Biochemist: What is the target, and where does the binder sit?

Structural biologist: It is a eukaryotic HIT domain-containing protein. The site combines a hydrophobic patch, formed by a helix and nearby loops, with a polar, histidine-rich region.

Biochemist: Here is the target: MADSEKEATEAPTIFDKIIKKEIPSTVVYEDDKVLAFRDIAPQAPTHILIIPKIKDGLSGLSKAEERHVEILGHLLYIAKLVAKQEGLGDGFRIVINDGNDAGQSVYHLHVHLLGGRQMNWPPG

The starting binder is this nanobody: QLQLVESGGGLVQAGGSLRLSCTASGSTPLNGWFRQGPGKEREFVAYISLEDGSTYYADSVKGRFTISRDNAKNTLYLQMNSLKSEDTAVYYCAAAGSISWDGAVWGKGTRVTVSS

Predicted starting complex, target first:
């Protein structure tokens, strides 16, 4: 159990190649802990993905533990900074998809930042 | 409604080769292959850029697998050589979308079993 589960949560993803600059991306923010970059198929005029650079078992939000509170808080704080940089003063939406029913496909925690239009309600 | 059909899977001995293909019912371009092994999460295998045709691979398959497209047929291929038992999985293609592929349309997949 532990070895198989650990292998799955630590497996490399396409985001690892984006972090390493092996796959090109348009980076909008980067620090030692987080990377924010534009989605290649945006669902809004602004669509940015914000990810931790070290996965640390965060294949999804449901895998978070208490030790992750600081990185989770930092991800949300960077989303706010990036929203300001992108001119989203009229509002924006943050989405974290966790698991198959939420449509998660890359198992590396990522925050969608969406803005630049009126967002639909309900979300899904 | 977009429908994806993967094919080409099967049982193969280690060291063998298989060629997977994927077609879509619409004109939406296909750009990625993923796989899901027993008890594992779906993982990235290969990606082809629609902008310039550049190809990218998971480290576990680099040098053994090749992704390609036939734009006229809207068909995506995965050539798998030097297969290993750890390549045993259900393989899925993906329609072009977010680099996260969140909310992507997935086919039912094609099963690849690599026997020792």
């Amino acid at each position: 159990m532990a070895d198989s589960e650990k292998e799955a949560t630590e497996a490399p993803t396409i985001f690892d190649k984006i972090i390493k600059k092996e796959i090109p991306s348009t980076v909008v923010y980067e620090d030692d802990k987080v990377l924010a970059f534009r989605d290649i198929a945006p669902q809004a005029p602004t669509h940015i993905l914000i990810i931790p650079k070290i996965k640390d078992g965060l294949s999804g939000l449901s895998k978070a533990e208490e030790r992750h509170v600081e990185i989770l808080g930092h991800l949300l704080y960077i989303a706010k900074l990036v929203a300001k940089q992108e001119g989203l003063g009229d509002g924006f939406r943050i989405v974290i998809n966790d698991g198959n029913d939420a449509g998660q496909s890359v198992y590396h925690l990522h925050v969608h930042l969406l803005g630049g239009r009126q967002m639909n309600w309900p979300p899904g | 409604q977009l429908q994806l059909v993967e094919s080409g899977g099967g049982l193969v001995q280690a060291g063998g080769s298989l060629r997977l293909s994927c077609t879509a019912s619409g004109s939406t371009p296909l750009n990625g292959w993923f796989r899901q092994g027993p008890g594992k999460e779906r993982e990235f295998v290969a990606y082809i850029s629609l902008e310039d045709g550049s190809t990218y691979y998971a480290d576990s398959v680099k040098g053994r697998f090749t992704i390609s497209r036939d734009n006229a047929k809207n068909t995506l291929y995965l050539q798998m050589n030097s297969l290993k038992s750890e390549d045993t999985a259900v393989y899925y293609c993906a329609a072009a979308g977010s680099i996260s592929w969140d909310g992507a349309v997935w086919g039912k997949g094609t099963r690849v079993t690599v026997s020792s």

How should I read the comparisons?

Structural biologist: Structures and outcomes are computed rather than measured, with each effect drawn from comparing predicted interfaces. Every variant is made from, and judged against, the best design so far. All mutations are in the binder, which is numbered sequentially rather than by an antibody scheme.

Biochemist: What happens with isoleucine in place of Tyr56, just after CDR2?

Structural biologist: It comes out behind in the prediction. Tyrosine rests against the target's Ile23 and Pro24. Isoleucine trades Pro24 for the target's Lys17, while binder Tyr57 loses its backbone hydrogen bond to that lysine. A smaller, branched side chain probably covers this loop less well.

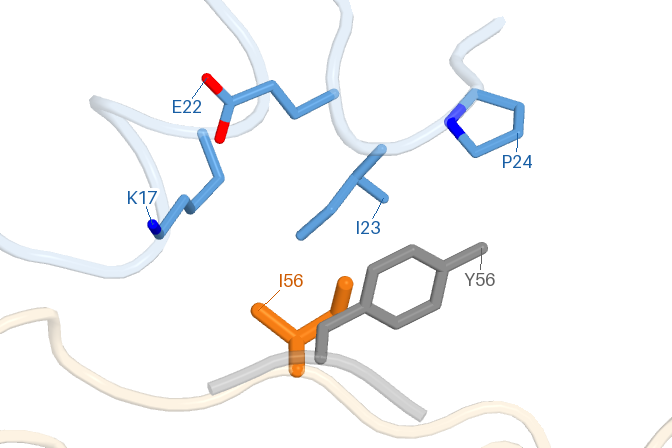
Isoleucine (orange) in place of Tyr56 (gray), with target Lys17, Ile23 and Pro24 (blue). Each close-up shows one of several predicted models, with close polar atoms joined by dashes; only those that persist from model to model count as bonds in the text.

Biochemist: And arginine in place of Ser100, in CDR3?

Structural biologist: That falls far behind. Serine lies against the target's His110, whereas the variant cannot be placed reliably on the target. Arginine may simply be too long.

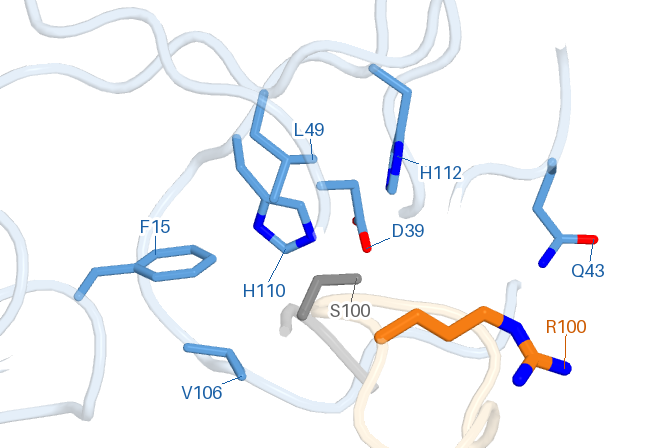
Arginine in place of Ser100, overlaid on the earlier pose near target Leu49, His110 and His112.

Biochemist: What about isoleucine in place of Ser100?

Structural biologist: Also far behind in the prediction. It leaves His110 for the target's Phe15, Leu49, Val106 and His112, but binder Ile99 loses its contact with target Phe37 and its backbone hydrogen bond to target Asp39. The bulk seems to displace the loop.

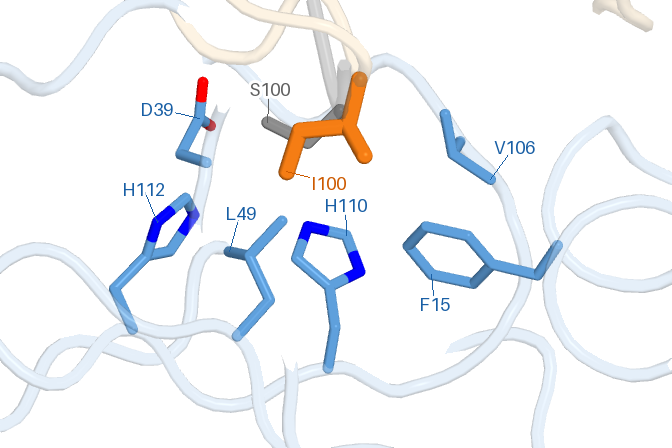
Isoleucine in place of Ser100, among target Phe15, Leu49, Val106 and His112.

Biochemist: Aspartate in place of Ser98, in the same loop?

Structural biologist: The two come out level. Serine's hydrogen bond to the target's Asp39 gives way to packing against that residue and target His47. The added contact may offset bringing two negative charges together.

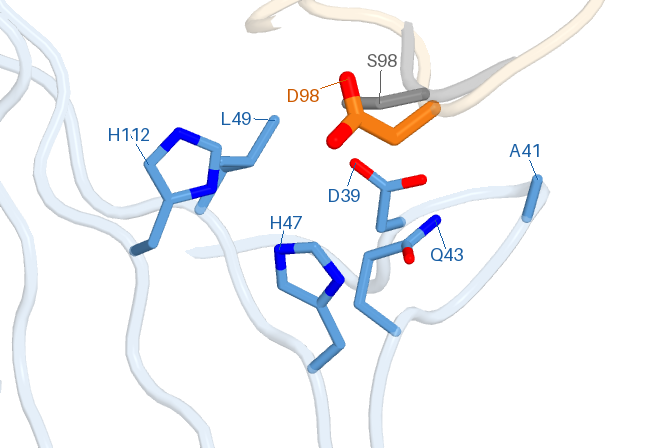
Aspartate in place of Ser98, near target Asp39 and His47.

Biochemist: How does threonine in place of Asp102, further along CDR3, fare?

Structural biologist: It ends up behind. Aspartate hydrogen-bonds to the target's Asn97, His110, His112 and Ser105 backbone, and threonine keeps only the His112 bond. A lone hydroxyl apparently cannot replace a carboxylate that accepts several bonds at once.

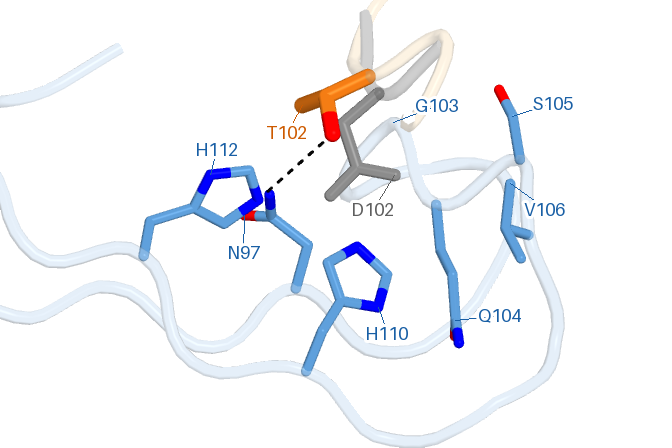
Threonine in place of Asp102, with target Asn97, Ser105, His110 and His112.

Biochemist: And leucine in place of Ile99, also in CDR3?

Structural biologist: The prediction is about even. Leucine touches the target's Ile18 instead of Ile14, while keeping Phe37, Ile40 and the backbone bond to Asp39. Similar size and hydrophobicity seem to serve equally well, and isoleucine stays.

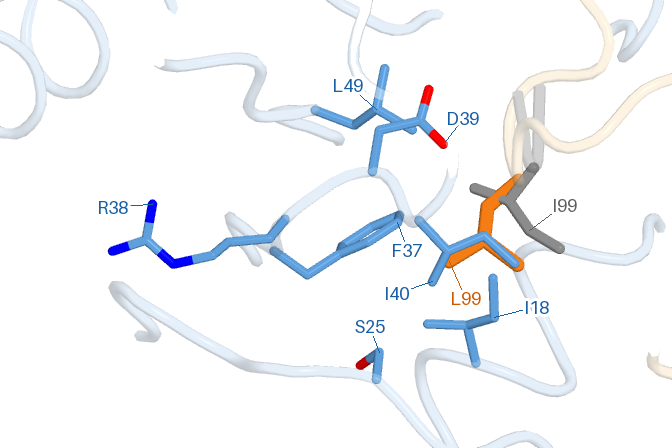
Leucine in place of Ile99, beside target Ile18, Phe37, Asp39 and Ile40.

Biochemist: What does tryptophan in place of Tyr56 do?

Structural biologist: It comes out behind. Both rings lie on the target's Ile23 and Pro24, and the variant even adds contacts elsewhere, so the contacts don't explain this result.

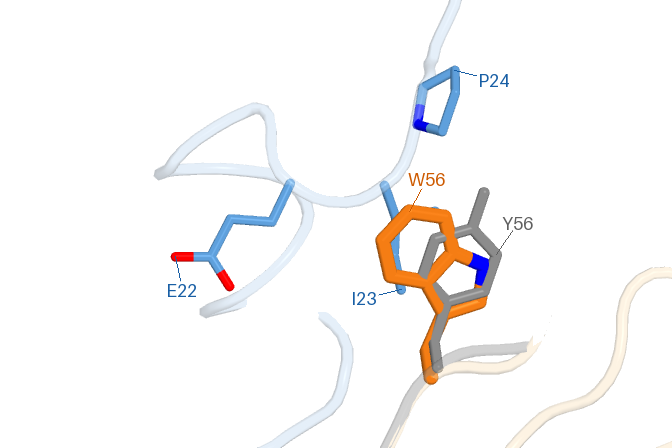
Tryptophan in place of Tyr56, with target Glu22, Ile23 and Pro24.

Biochemist: Methionine in place of Asn31, at the end of CDR1?

Structural biologist: This comes out ahead in the prediction and is carried forward. Neither residue touches the target consistently. However, binder Pro29 and Leu30 now meet target Ala41 and Ile40, and binder Gly97 gains a backbone hydrogen bond to target Gln43, although a few other contacts go. Methionine may act indirectly, by reseating the loops.

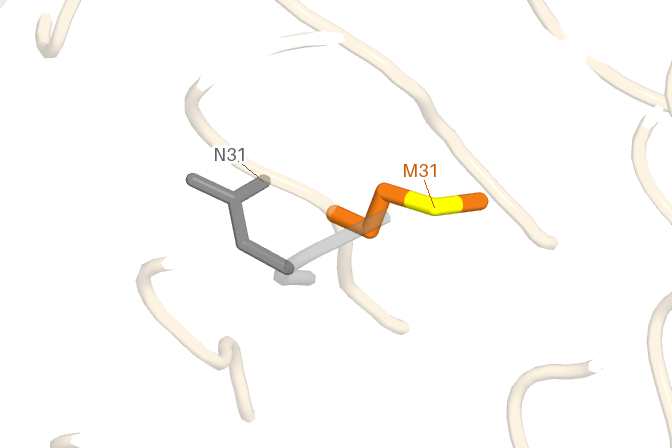
Methionine in place of Asn31, with no target residue close enough to draw.

Biochemist: What about phenylalanine in place of Trp101, in CDR3?

Structural biologist: It comes out level, so tryptophan stays. The backbone bond to the target's Ser105 persists, while the ring's contact shifts from target Val106 to Ile14. Gains and losses elsewhere appear to cancel.

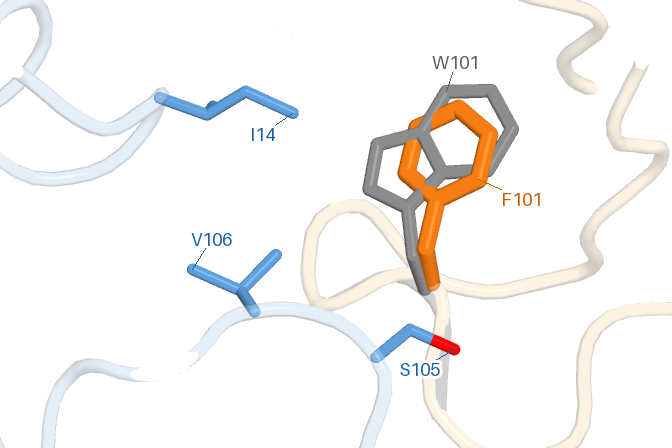
Phenylalanine in place of Trp101, near target Ile14, Ser105 and Val106.

Biochemist: And arginine in place of Ser100 together with leucine in place of Asp102?

Structural biologist: The pair lands far behind, with no dependable placement. In the best design so far, serine touches target Leu49 and aspartate bonds to target Asn97, His110 and His112. Crowding and lost hydrogen bonds could both matter, though arginine alone does similar damage in the starting design.

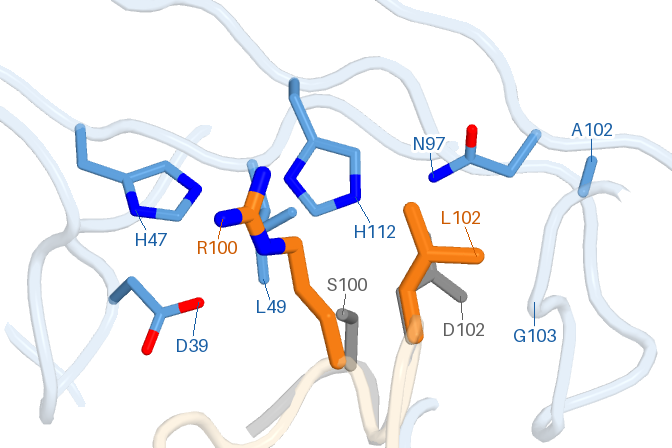
Arginine in place of Ser100 and leucine in place of Asp102, overlaid on the earlier pose near target Leu49, Asn97 and His112.

Biochemist: Alanine in place of Glu51, in CDR2?

Structural biologist: The prediction is essentially unchanged, which fits neither side chain having a lasting contact with the target. Glutamate stays.

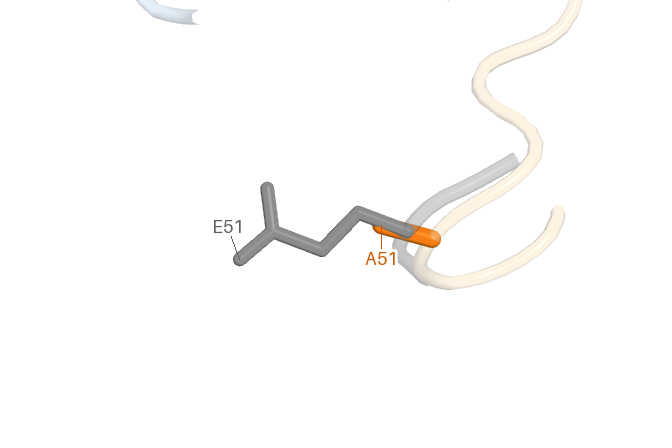
Alanine in place of Glu51, with no target residue near enough to show.

Biochemist: How about phenylalanine in place of Leu30, in CDR1, plus tyrosine in place of Asp102?

Structural biologist: That variant trails far behind, and its position on the target is uncertain. Leucine's packing on target Ile40 and aspartate's hydrogen bonds are both at stake. Tyrosine plausibly fits poorly among the histidines, but the two effects can't be separated.

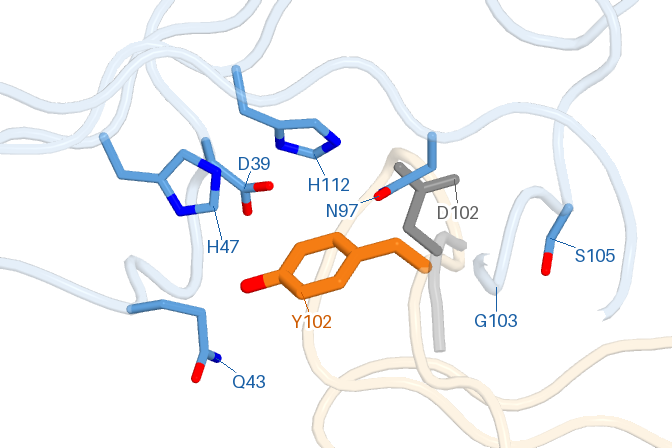
Tyrosine in place of Asp102, with target His47, Asn97 and His112.

Biochemist: And glutamate in place of Gly97 with phenylalanine in place of Trp101, both in CDR3?

Structural biologist: Together they come out ahead, and both are kept. Glutamate retains glycine's backbone bond to target Gln43, and phenylalanine again swaps target Val106 for Ile14. Since phenylalanine alone is level, glutamate probably contributes, by itself or in combination, but the contacts don't show how.

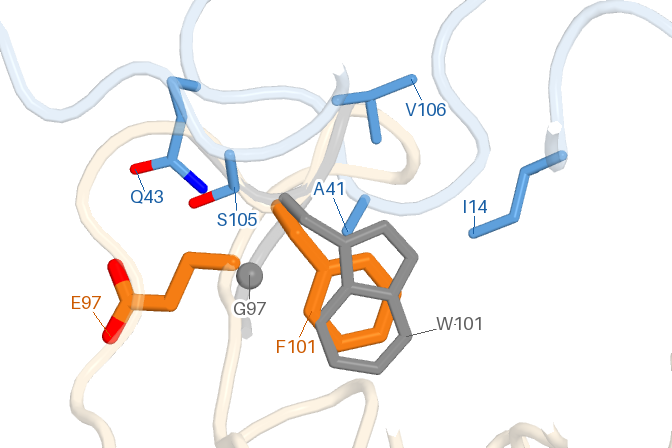
Glutamate in place of Gly97 and phenylalanine in place of Trp101, with target Ile14, Gln43 and Ser105.

Biochemist: What happens with alanine in place of Tyr47, just before CDR2?

Structural biologist: It drops far behind in the prediction. Tyrosine only grazes the target's Ile14, Ile23 and Ile40, and alanine holds no contact. Binder Tyr56 also loses target Pro24, and binder Phe101 loses Ile14, suggesting that the ring braces its neighbours.

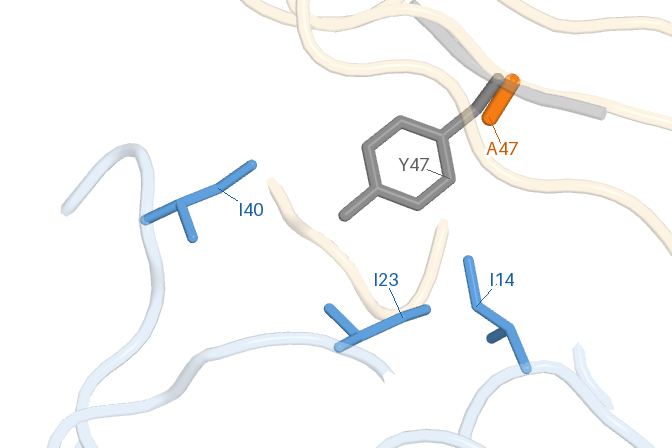
Alanine in place of Tyr47, near target Ile14, Ile23 and Ile40.

Biochemist: Isoleucine in place of Phe101?

Structural biologist: Far behind as well. Phenylalanine touches target Ile14 and bonds through its backbone to target Ser105, but with isoleucine no clear binding arrangement emerges. The position may need a flat ring, or tolerate branching near the backbone poorly.

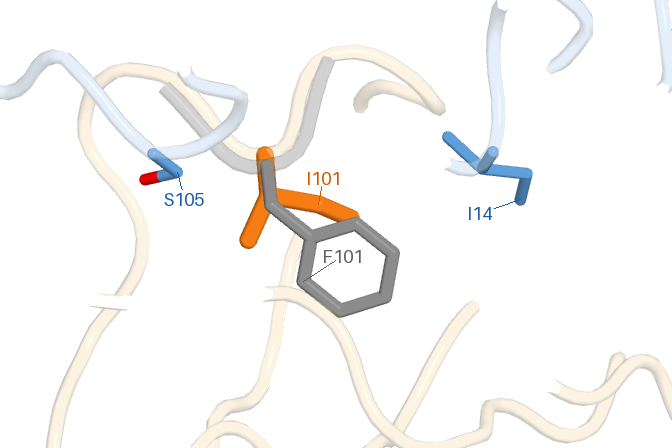
Isoleucine in place of Phe101, with target Ile14 and Ser105.

Biochemist: And phenylalanine in place of Ser49, in CDR2?

Structural biologist: The prediction puts it ahead, making it the best design so far. Serine has no stable partner on the target, whereas phenylalanine reaches the target's Ile40, probably burying more of that hydrophobic side chain.

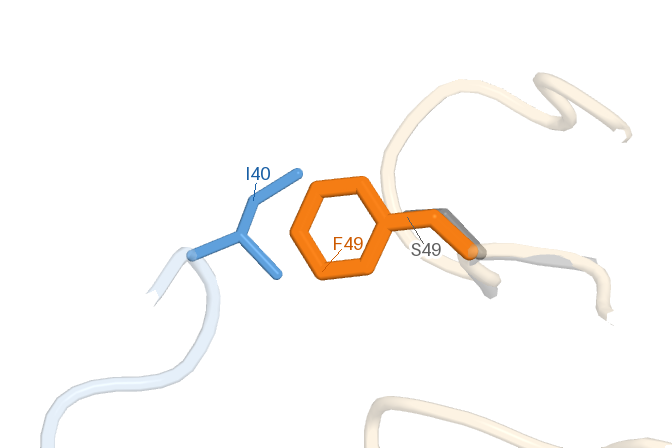
Phenylalanine in place of Ser49, beside target Ile40.

Biochemist: What about tyrosine in place of Phe101?

Structural biologist: It comes out behind. The backbone bond to target Ser105 survives, but the contact with target Ile14 goes, as does binder Asp102's bond to the Ser105 backbone. The added hydroxyl may push the ring off this nonpolar surface.

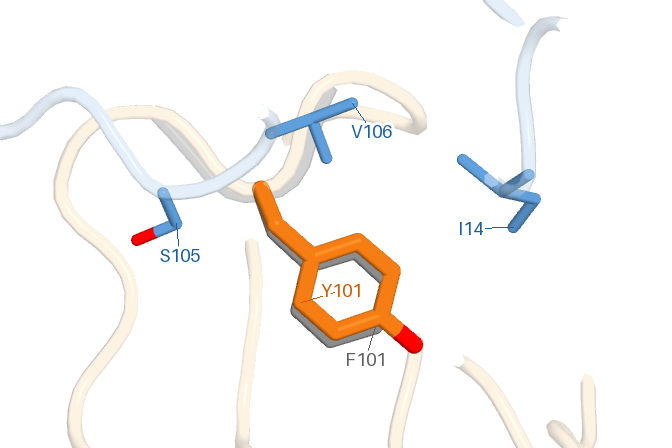
Tyrosine in place of Phe101, near target Ile14, Ser105 and Val106.

Biochemist: And tryptophan in place of Ile99?

Structural biologist: That comes out far behind. It keeps isoleucine's contacts and adds the target's Ile18, Ile23 and Phe37. Yet binder Phe44 loses target Ile14, and binder Glu97 shifts its backbone bond from target Gln43 to Ala41. The large ring may wedge the surrounding interface out of position.

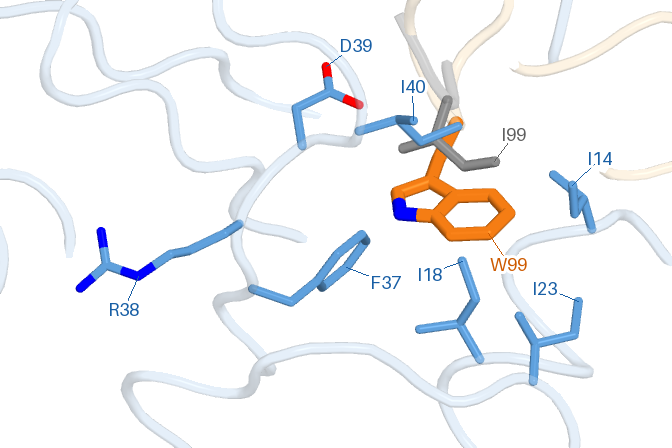
Tryptophan in place of Ile99, among target Ile14, Ile18, Ile23, Phe37 and Ile40.

Biochemist: Which design is best overall?

Structural biologist: The one carrying Met31, Phe49, Glu97 and Phe101. It comes out far ahead of the start in the prediction, with a confidently modelled interface.

Its sequence is: QLQLVESGGGLVQAGGSLRLSCTASGSTPLMGWFRQGPGKEREFVAYIFLEDGSTYYADSVKGRFTISRDNAKNTLYLQMNSLKSEDTAVYYCAAAESISFDGAVWGKGTRVTVSS

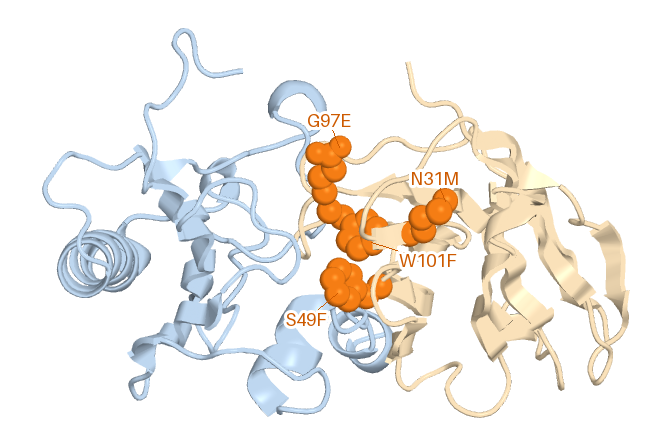
The final complex, with the target pale blue, the binder pale orange and the mutated side chains as orange spheres.

Biochemist: So what does this target want from a binder?

Structural biologist: In CDR3, the predictions favor aspartate at 102 to bond with the target's Asn97, His110 and His112, and a small residue like serine at 100. They favor isoleucine or leucine at 99 and phenylalanine or tryptophan at 101, along with backbone bonds to target Asp39, Gln43 and Ser105.

Over the target's Ile14, Ile23, Pro24 and Ile40, they favor aromatic cover from binder Tyr47, Phe49 and Tyr56. Binder Met31 appears to help indirectly, and Glu97 is favored alongside Phe101, while positions 51 and 98 tolerate the mutations tried.

They disfavor bulk at 100, tryptophan at 99, isoleucine or tyrosine at 101, and giving up Asp102, Tyr47 or Tyr56. Extra contacts seem to be poor compensation when they disturb the backbone bonds and packing around them.